The target is the ribosomal-processing cysteine protease Prp from *Vagococcus fluvialis*, and the binder is a designed miniprotein of 88 residues.

Target sequence: MIKAIFNIDRNLQHLTTDFTYTIMGHANHGEYGHDIVCAAVSALTASISNELIKSVPEELQEVDFTDGFVRVKLKLPNELILKDTFKVNYSIKLFSMLLGNMKQLSNEYPLNVSFQSDVKINLDELIQDE

Starting binder sequence: HMTEEEKLKEFAKKIAKKFLEKLEEFRKEKGLEEKDLANLSVEDVFEIMKSMGIDLEELSDNEYLVILLTIRNVVKRVKKAAEELKNQ

The predicted pose of the binder on its target:
């Protein structure tokens, strides 16, 4: 079973809002259907993670890629969030895209994907500014 | 009865309303015209946020993020309106 975990945390010491995703357990079992879901998760996770690395390398501080495990922490300065910069909005959009796709996969393939998130607001709505 | 998402949307509306109220007080206290709000700095925004009287320790991480994004959106609209006044 693949586990996808999404978190937001405030950091009052550094004045950042931290966005973290953890994707684990996508090893091949040789079962048809499980391999397809695992490939979809791996492709989505790699695509979003590579784009974050290109776009906001200074804000990524806990990037870990090991076999069957991906953890990425995006640390966004609150000042830059308030300035409405393109790179901050784009990085939040990428996080939201991965979250939304993993949630959808867990609904479609509940035996293969487990989804967990403490993100309770629709980030796409807030970023799009109405 | 209300979902967490619905509660957070209602919270965002209250934050937007309170911010605009405190922004108007800030504008008057600084002797600024409406068009001058086009030059609102991030430091000004933080000052206005402090005047809102929000107890940061009582906020969830979701509420904290909602505050930041809501205020960002309000400031964006305020600056756009102020820029339009400059061009009259």
């Amino acid at each position: 079973m693949i586990k996808a975990i999404f978190n937001i945390d405030r950091n009052l010491q550094h004045l950042t809002t931290d966005f973290t995703y953890t994707i684990m357990g996508h090893a091949n079992h040789g079962e048809y259907g499980h391999d397809i879901v695992c490939a979809a998760v791996s492709a989505l996770t790699a695509s979003i993670s590579n784009e974050l690395i290109k776009s906001v390398p200074e804000e990524l501080q806990e990037v870990d890629f090991t076999d069957g495990f991906v953890r990425v922490k995006l640390k966004l300065p609150n000042e830059l969030i308030l300035k409405d910069t393109f790179k901050v909005n784009y990085s939040i959009k990428l996080f939201s895209m991965l979250l939304g796709n993993m949630k959808q996969l867990s609904n479609e393939y509940p035996l293969n994907v487990s989804f967990q998130s403490d993100v309770k607001i629709n980030l796409d709505e807030l970023i799009q500014d109405e | 009865h209300m979902t967490e998402e619905e509660k957070l949307k209602e919270f965002a509306k209250k934050i937007a309303k309170k911010f605009l109220e405190k922004l108007e007080e800030f504008r008057k206290e600084k002797g600024l015209e409406e068009k001058d709000l086009a030059n609102l700095s991030v430091e000004d925004v933080f000052e206005i946020m402090k005047s809102m009287g929000i107890d940061l320790e009582e906020l969830s991480d979701n509420e904290y993020l909602v505050i930041l994004l809501t205020i960002r959106n309000v400031v964006k609209r305020v600056k756009k309106a102020a820029e339009e006044l400059k061009n009259q």

Every structure, contact and verdict below is a computed model's view of the interface, not a laboratory result.

The first candidate carries the swap R72M, in helix 4 of the binder, and its modelled interaction with the target is weaker, so the starting design remains the running best. In that design the binder's R72 pairs with the target's D84, hydrogen-bonds to N89 and to the backbone of L126 and I127, and lies against I81 and L82. M72 keeps only contacts with I81 and D84. The likely reason is that methionine has neither the charge to answer D84 nor the polar groups to replace the hydrogen bonds.

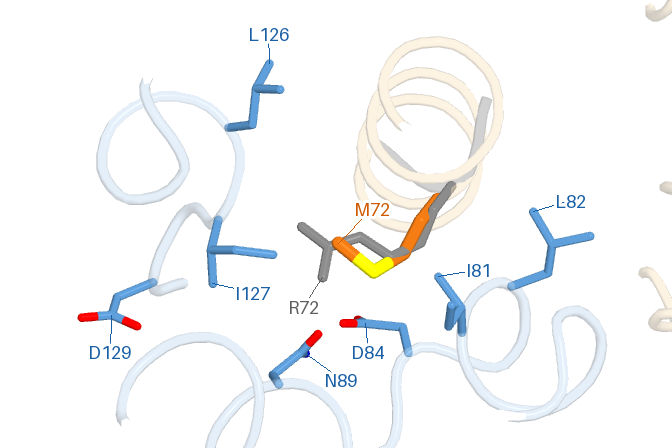
Close-up of R72M with target residues I81, L82, D84, N89, L126, I127 and D129; the old side chain is gray, the new one orange and the target's residues blue. Here and below, any dashes link polar atoms that lie close in one sampled model; a bond that most other predictions lack is treated as absent in the text.

The next candidate joins V45I in helix 3 to I71V in helix 4. It is predicted to strengthen binding and becomes the running best. Before the swaps, V45 only grazes the target's L82, while I71 is already in contact with it. Afterwards I45 and V71 both rest against L82, and the binder's M49 joins them. A fuller greasy cluster around L82 may account for the gain, but the two swaps are never separated, so neither can be credited alone.

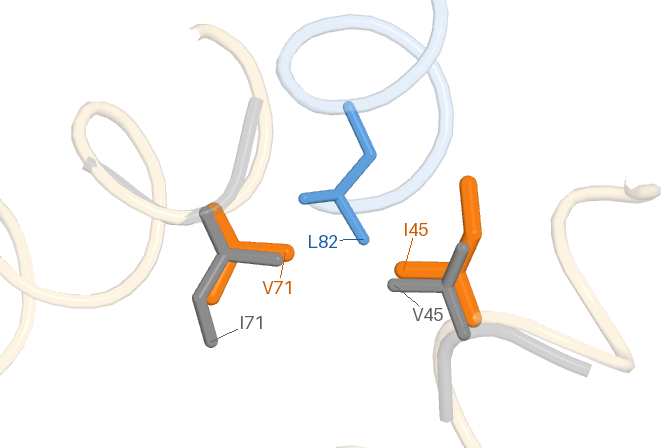
Close-up of V45I and I71V with target residue L82.

V42E/N62R, in helices 3 and 4, is tried on this new background, and the modelled interaction becomes much weaker; the running best stands. V42 had rested against the target's E79 and K83, and E42 now brings a negative charge close to E79. N62 had touched I8, K120 and I121 while its side chain hydrogen-bonded to the backbone of D118 and K120. R62 gains a salt bridge with D118 but loses the contacts with K120 and I121. Repulsion at E79 and the lost contacts around K120 could both contribute, and this candidate cannot divide the blame.

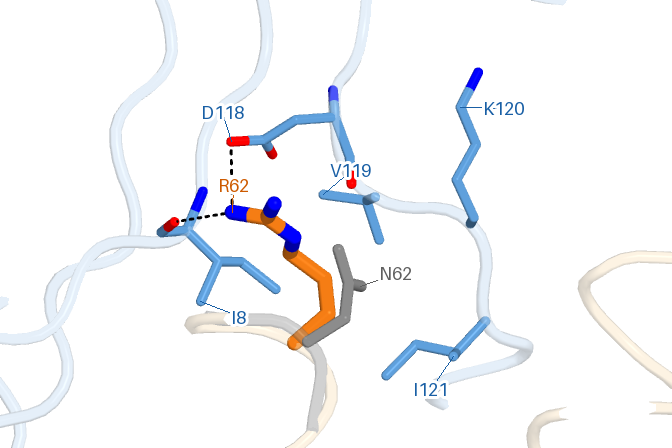
Close-up of N62R with target residues I8, D118, V119, K120 and I121.

E4Q/S60G changes helix 1 and the loop before helix 4. Predicted binding weakens severely, and the running best is kept. E4, a negative residue lying against the target's K120, becomes a neutral glutamine that only skims L82 and D84. Residue 60 has a marginal contact with R10 both before and after. Losing a charge opposite K120 is a plausible part of the damage, but the swaps arrive together and the share owed to S60G stays open.

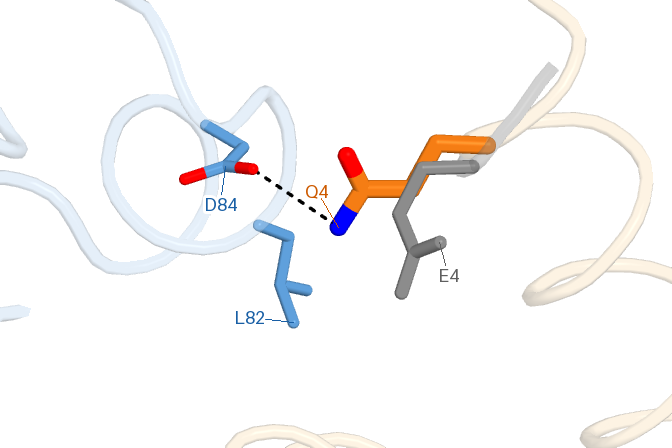
Close-up of E4Q with target residues L82 and D84, the old binder laid onto the new pose.

With L65A, a single swap in helix 4, the modelled interaction is essentially unchanged, and the running best stays in place. L65 touches the target's I8, F19 and I121; the much smaller A65 keeps only I8. The binder's neighboring N62 also loses its contact with I8. So much lost surface would ordinarily be expected to cost something, and the contacts do not show why it does not.

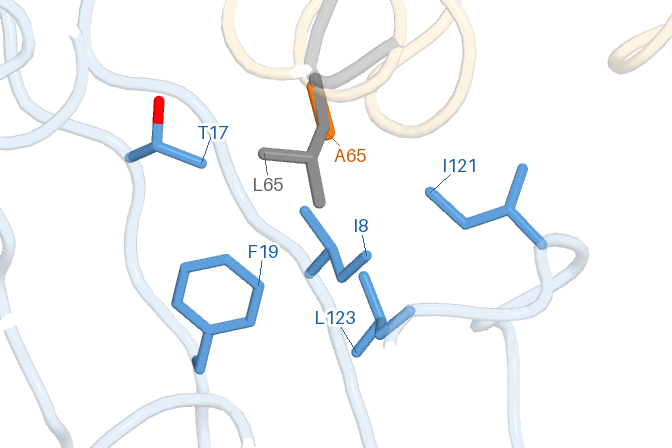
Close-up of L65A with target residues I8, T17, F19, I121 and L123.

S60A replaces the loop serine with alanine, and predicted binding falls drastically, leaving the running best as it was. The model can no longer place this binder on the target with any confidence, so there are no new contacts to read. S60 itself had only a slight contact with R10, too little to explain such a collapse. What alanine lacks is the hydroxyl group, which may matter more than that contact suggests.

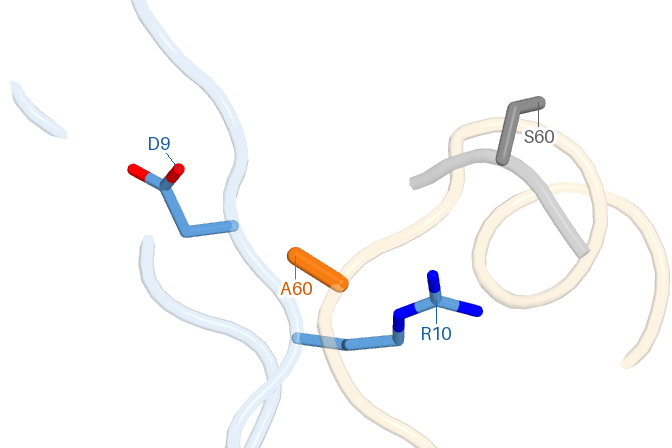
Close-up of S60A with target residues D9 and R10, the variant laid onto the earlier design's pose.

In V42E/S60D, helix 3 and the loop change together, and the candidate is predicted to bind less well than the running best, which is retained. E42 again sits near the like-charged E79, though here it also forms a salt bridge with K83. D60 has the same faint contact with R10 that S60 had. The new pairing with K83 evidently does not rescue the candidate; repulsion from E79 may offset it, but the effect of D60 cannot be told apart.

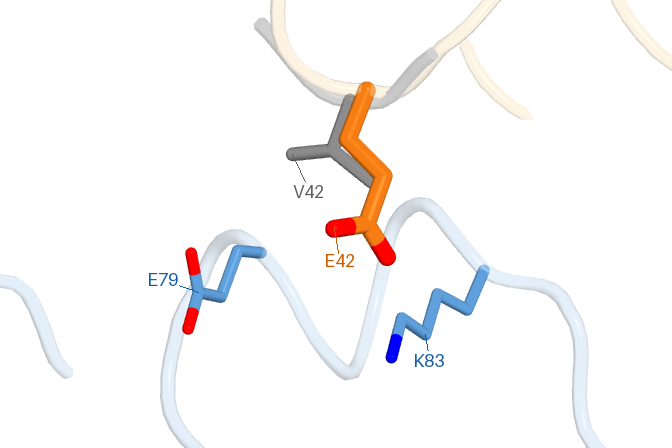
Close-up of V42E with target residues E79 and K83.

L68N puts a polar side chain into the middle of helix 4. The modelled interaction is far weaker, and the running best does not change. L68 had sat against the target's N78, I81 and L82. In the new model the binder adopts a different pose, where the side chain of N68 hydrogen-bonds to the backbone of H14 instead. The probable cause is that asparagine is too polar to replace leucine's greasy contact with I81 and L82.

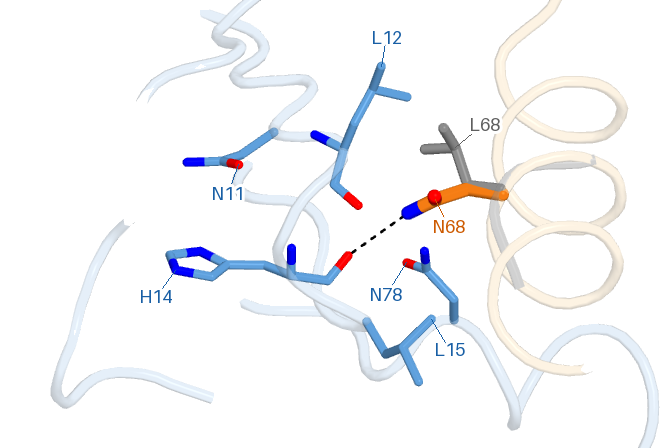
Close-up of L68N with target residues N11, L12, H14, L15 and N78, the old binder laid onto the new pose.

S60R tests a long, positively charged side chain in the loop, and it weakens the predicted binding; the running best holds. R60 finds no lasting contact with the target, and elsewhere M49 loses L82 while N62 loses I8 and I121. The nearest target residue, R10, is itself positive, so like charges may keep the new side chain away.

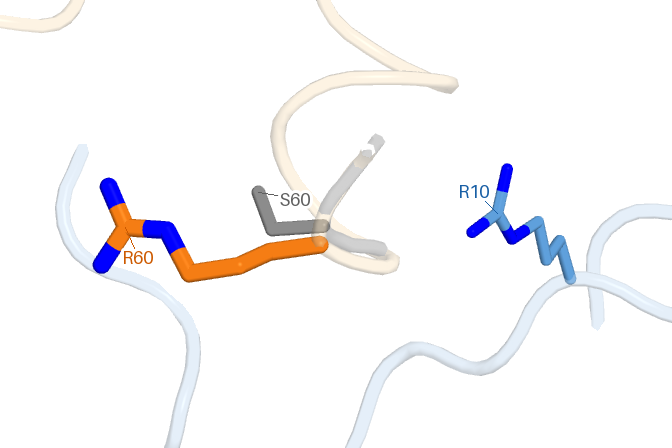
Close-up of S60R with target residue R10.

N62Y returns to helix 4 with a large aromatic residue. The modelled interaction is weaker, so the running best carries on. Y62 actually touches more of the target than N62 did, reaching I8, V119, K120, I121 and L123. Its side chain, however, makes one hydrogen bond to the backbone of I121 where asparagine made two, to D118 and K120. Nearby, Y64 loses its hydrogen bond to N78. The extra contact apparently does not make up for the lost polar pairing.

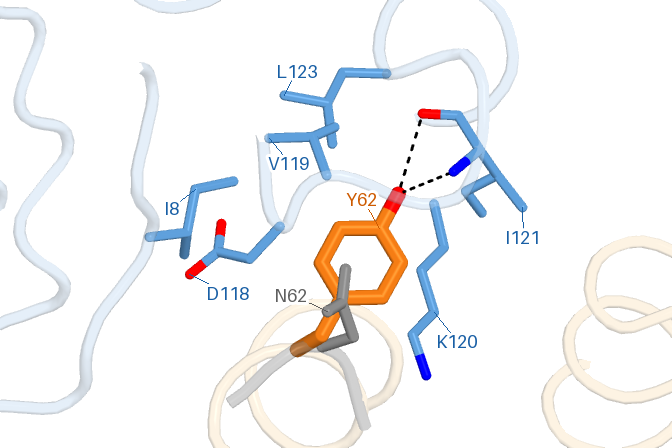
Close-up of N62Y with target residues I8, D118, V119, K120, I121 and L123.

S60T exchanges the loop serine for threonine, and predicted binding stays level with the running best, which is not replaced. T60 keeps the same marginal contact with R10. Threonine retains a hydroxyl group and is only slightly larger than serine, which fits the lack of change.

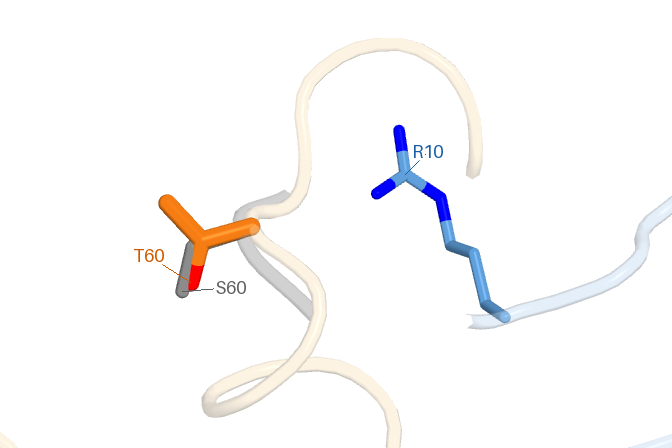
Close-up of S60T with target residue R10.

L65I/R77K alters two positions in helix 4 and comes out about even, so the running best persists. I65 still touches the target's I8 and F19, and it exchanges I121 for T17 and L123. K77 stays near D129 and E130 but no longer forms the salt bridge R77 had with D129. The pair is tolerated as a whole; whether one swap hides a small cost in the other is unknown.

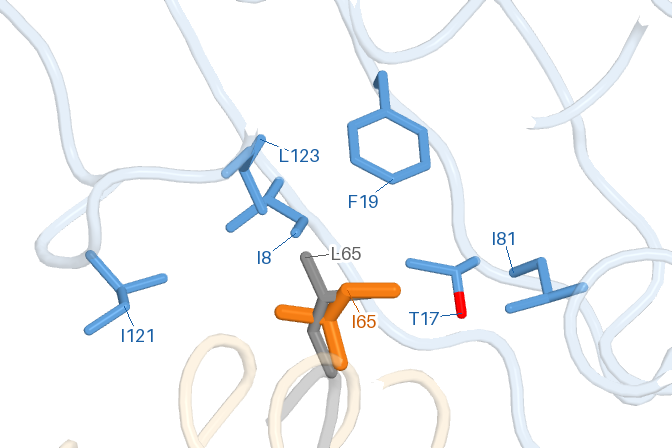
Close-up of L65I with target residues I8, T17, F19, I81, I121 and L123.

K9R, in helix 1, leaves the modelled interaction much as it was, and the running best is unaltered. Lysine and arginine both form a salt bridge with the target's E125. Since the positive charge is preserved, a neutral result is unsurprising.

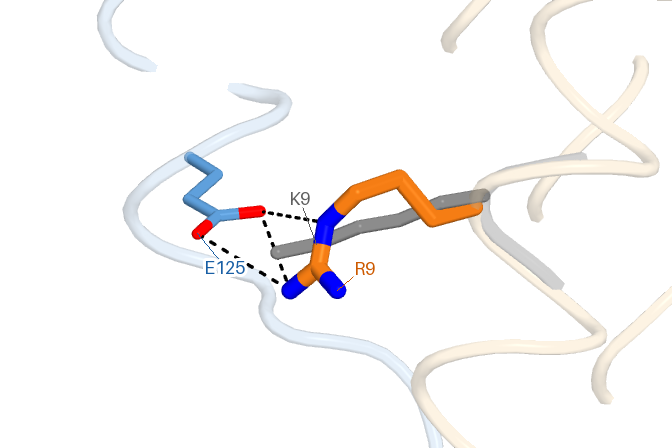
Close-up of K9R with target residue E125.

K76R makes the same kind of exchange in helix 4. This candidate is predicted to bind more strongly and takes over as the running best. K76 and R76 alike form a salt bridge with the target's D84, while two contacts elsewhere disappear: N62 with I121 and R72 with I81. The listed contacts therefore do not explain the improvement; they show only that the favorable charge is kept.

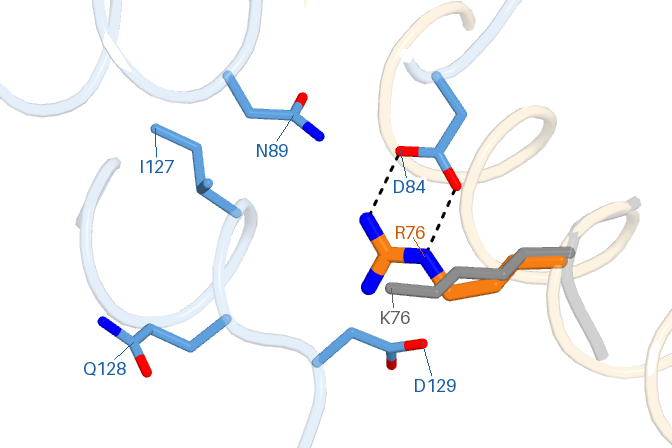
Close-up of K76R with target residues D84, N89, I127, Q128 and D129.

L56F, in the loop before helix 4, produces no clear change in predicted binding, and the running best is not displaced. L56 merely brushes the target's R10, whereas F56 forms a hydrogen bond to R10 through its own backbone. That bond does not involve the aromatic ring, so the larger side chain adds little that can be seen.

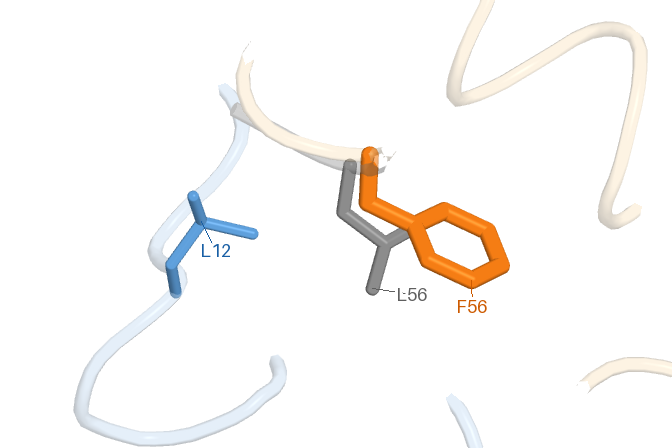
Close-up of L56F with target residue L12.

L56F/D61S keeps that loop swap and adds one at the start of helix 4. The result is again on a par with the running best, which stays. D61 forms a salt bridge with the target's R10 but also lies close to the like-charged D9. S61 gives up both charge effects while keeping its contacts with I8 and D9 and its side-chain hydrogen bond to the backbone of R10. Losing an attraction and a repulsion together may roughly cancel.

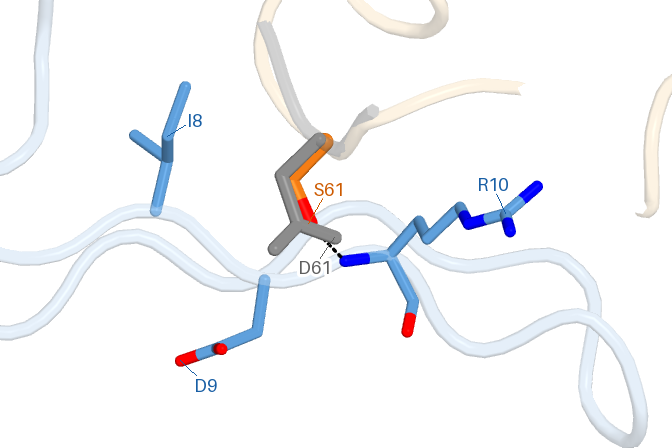
Close-up of D61S, from the candidate that also carries L56F, with target residues I8, D9 and R10.

D61S alone gives the same verdict: predicted binding is about equal, and the running best is unchanged. The contacts shift just as they do in the pair, with the salt bridge to R10 and the crowding of D9 both gone and the hydrogen bond to the backbone of R10 retained. The balance of charges suggested above remains a reasonable reading.

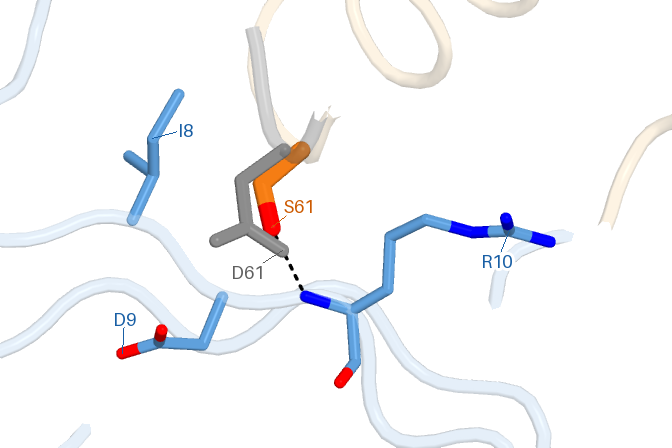
Close-up of D61S alone with target residues I8, D9 and R10.

The overall best is therefore the design that carries V45I, I71V and K76R, and its modelled interaction is stronger than that of the starting design.

Final binder sequence: HMTEEEKLKEFAKKIAKKFLEKLEEFRKEKGLEEKDLANLSVEDIFEIMKSMGIDLEELSDNEYLVILLTVRNVVRRVKKAAEELKNQ

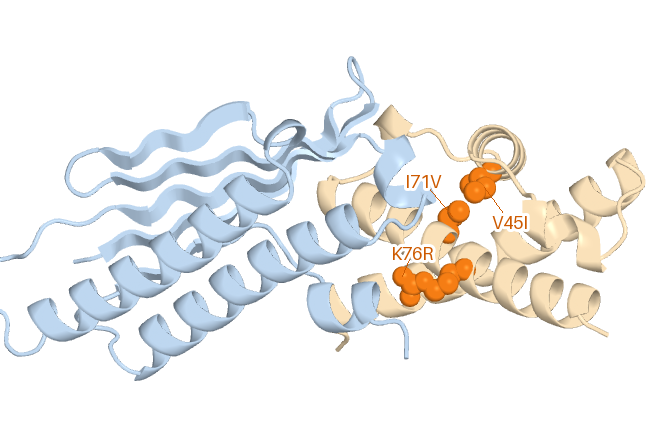
The whole final complex, with the target pale blue, the binder pale orange and the side chains that differ from the start shown as orange spheres.

Taken together, the predictions favor a binder whose helix 4 carries most of the interface. Position 68 needs a greasy side chain against I81 and L82, and asparagine there should be avoided. Positions 45 and 71 suit branched aliphatic residues around L82, though that evidence comes from a joint swap. Position 72 needs arginine, for D84 and the hydrogen bonds around it; methionine falls short. Position 76 wants a positive charge facing D84, with arginine preferred to lysine, and position 9 accepts either opposite E125. Position 62 is best left as asparagine, since tyrosine weakens the prediction and arginine fails in company with V42E. At position 60 a small residue with a hydroxyl group is favored: serine and threonine are equivalent, alanine and arginine are worse, and glycine and aspartate appear only in weaker pairs. Glutamate at position 42, near E79, and the loss of negative charge at position 4, near K120, both look unwise, though neither is tested alone. Positions 56, 61 and 65 are more forgiving, and offer room for change rather than clear gains.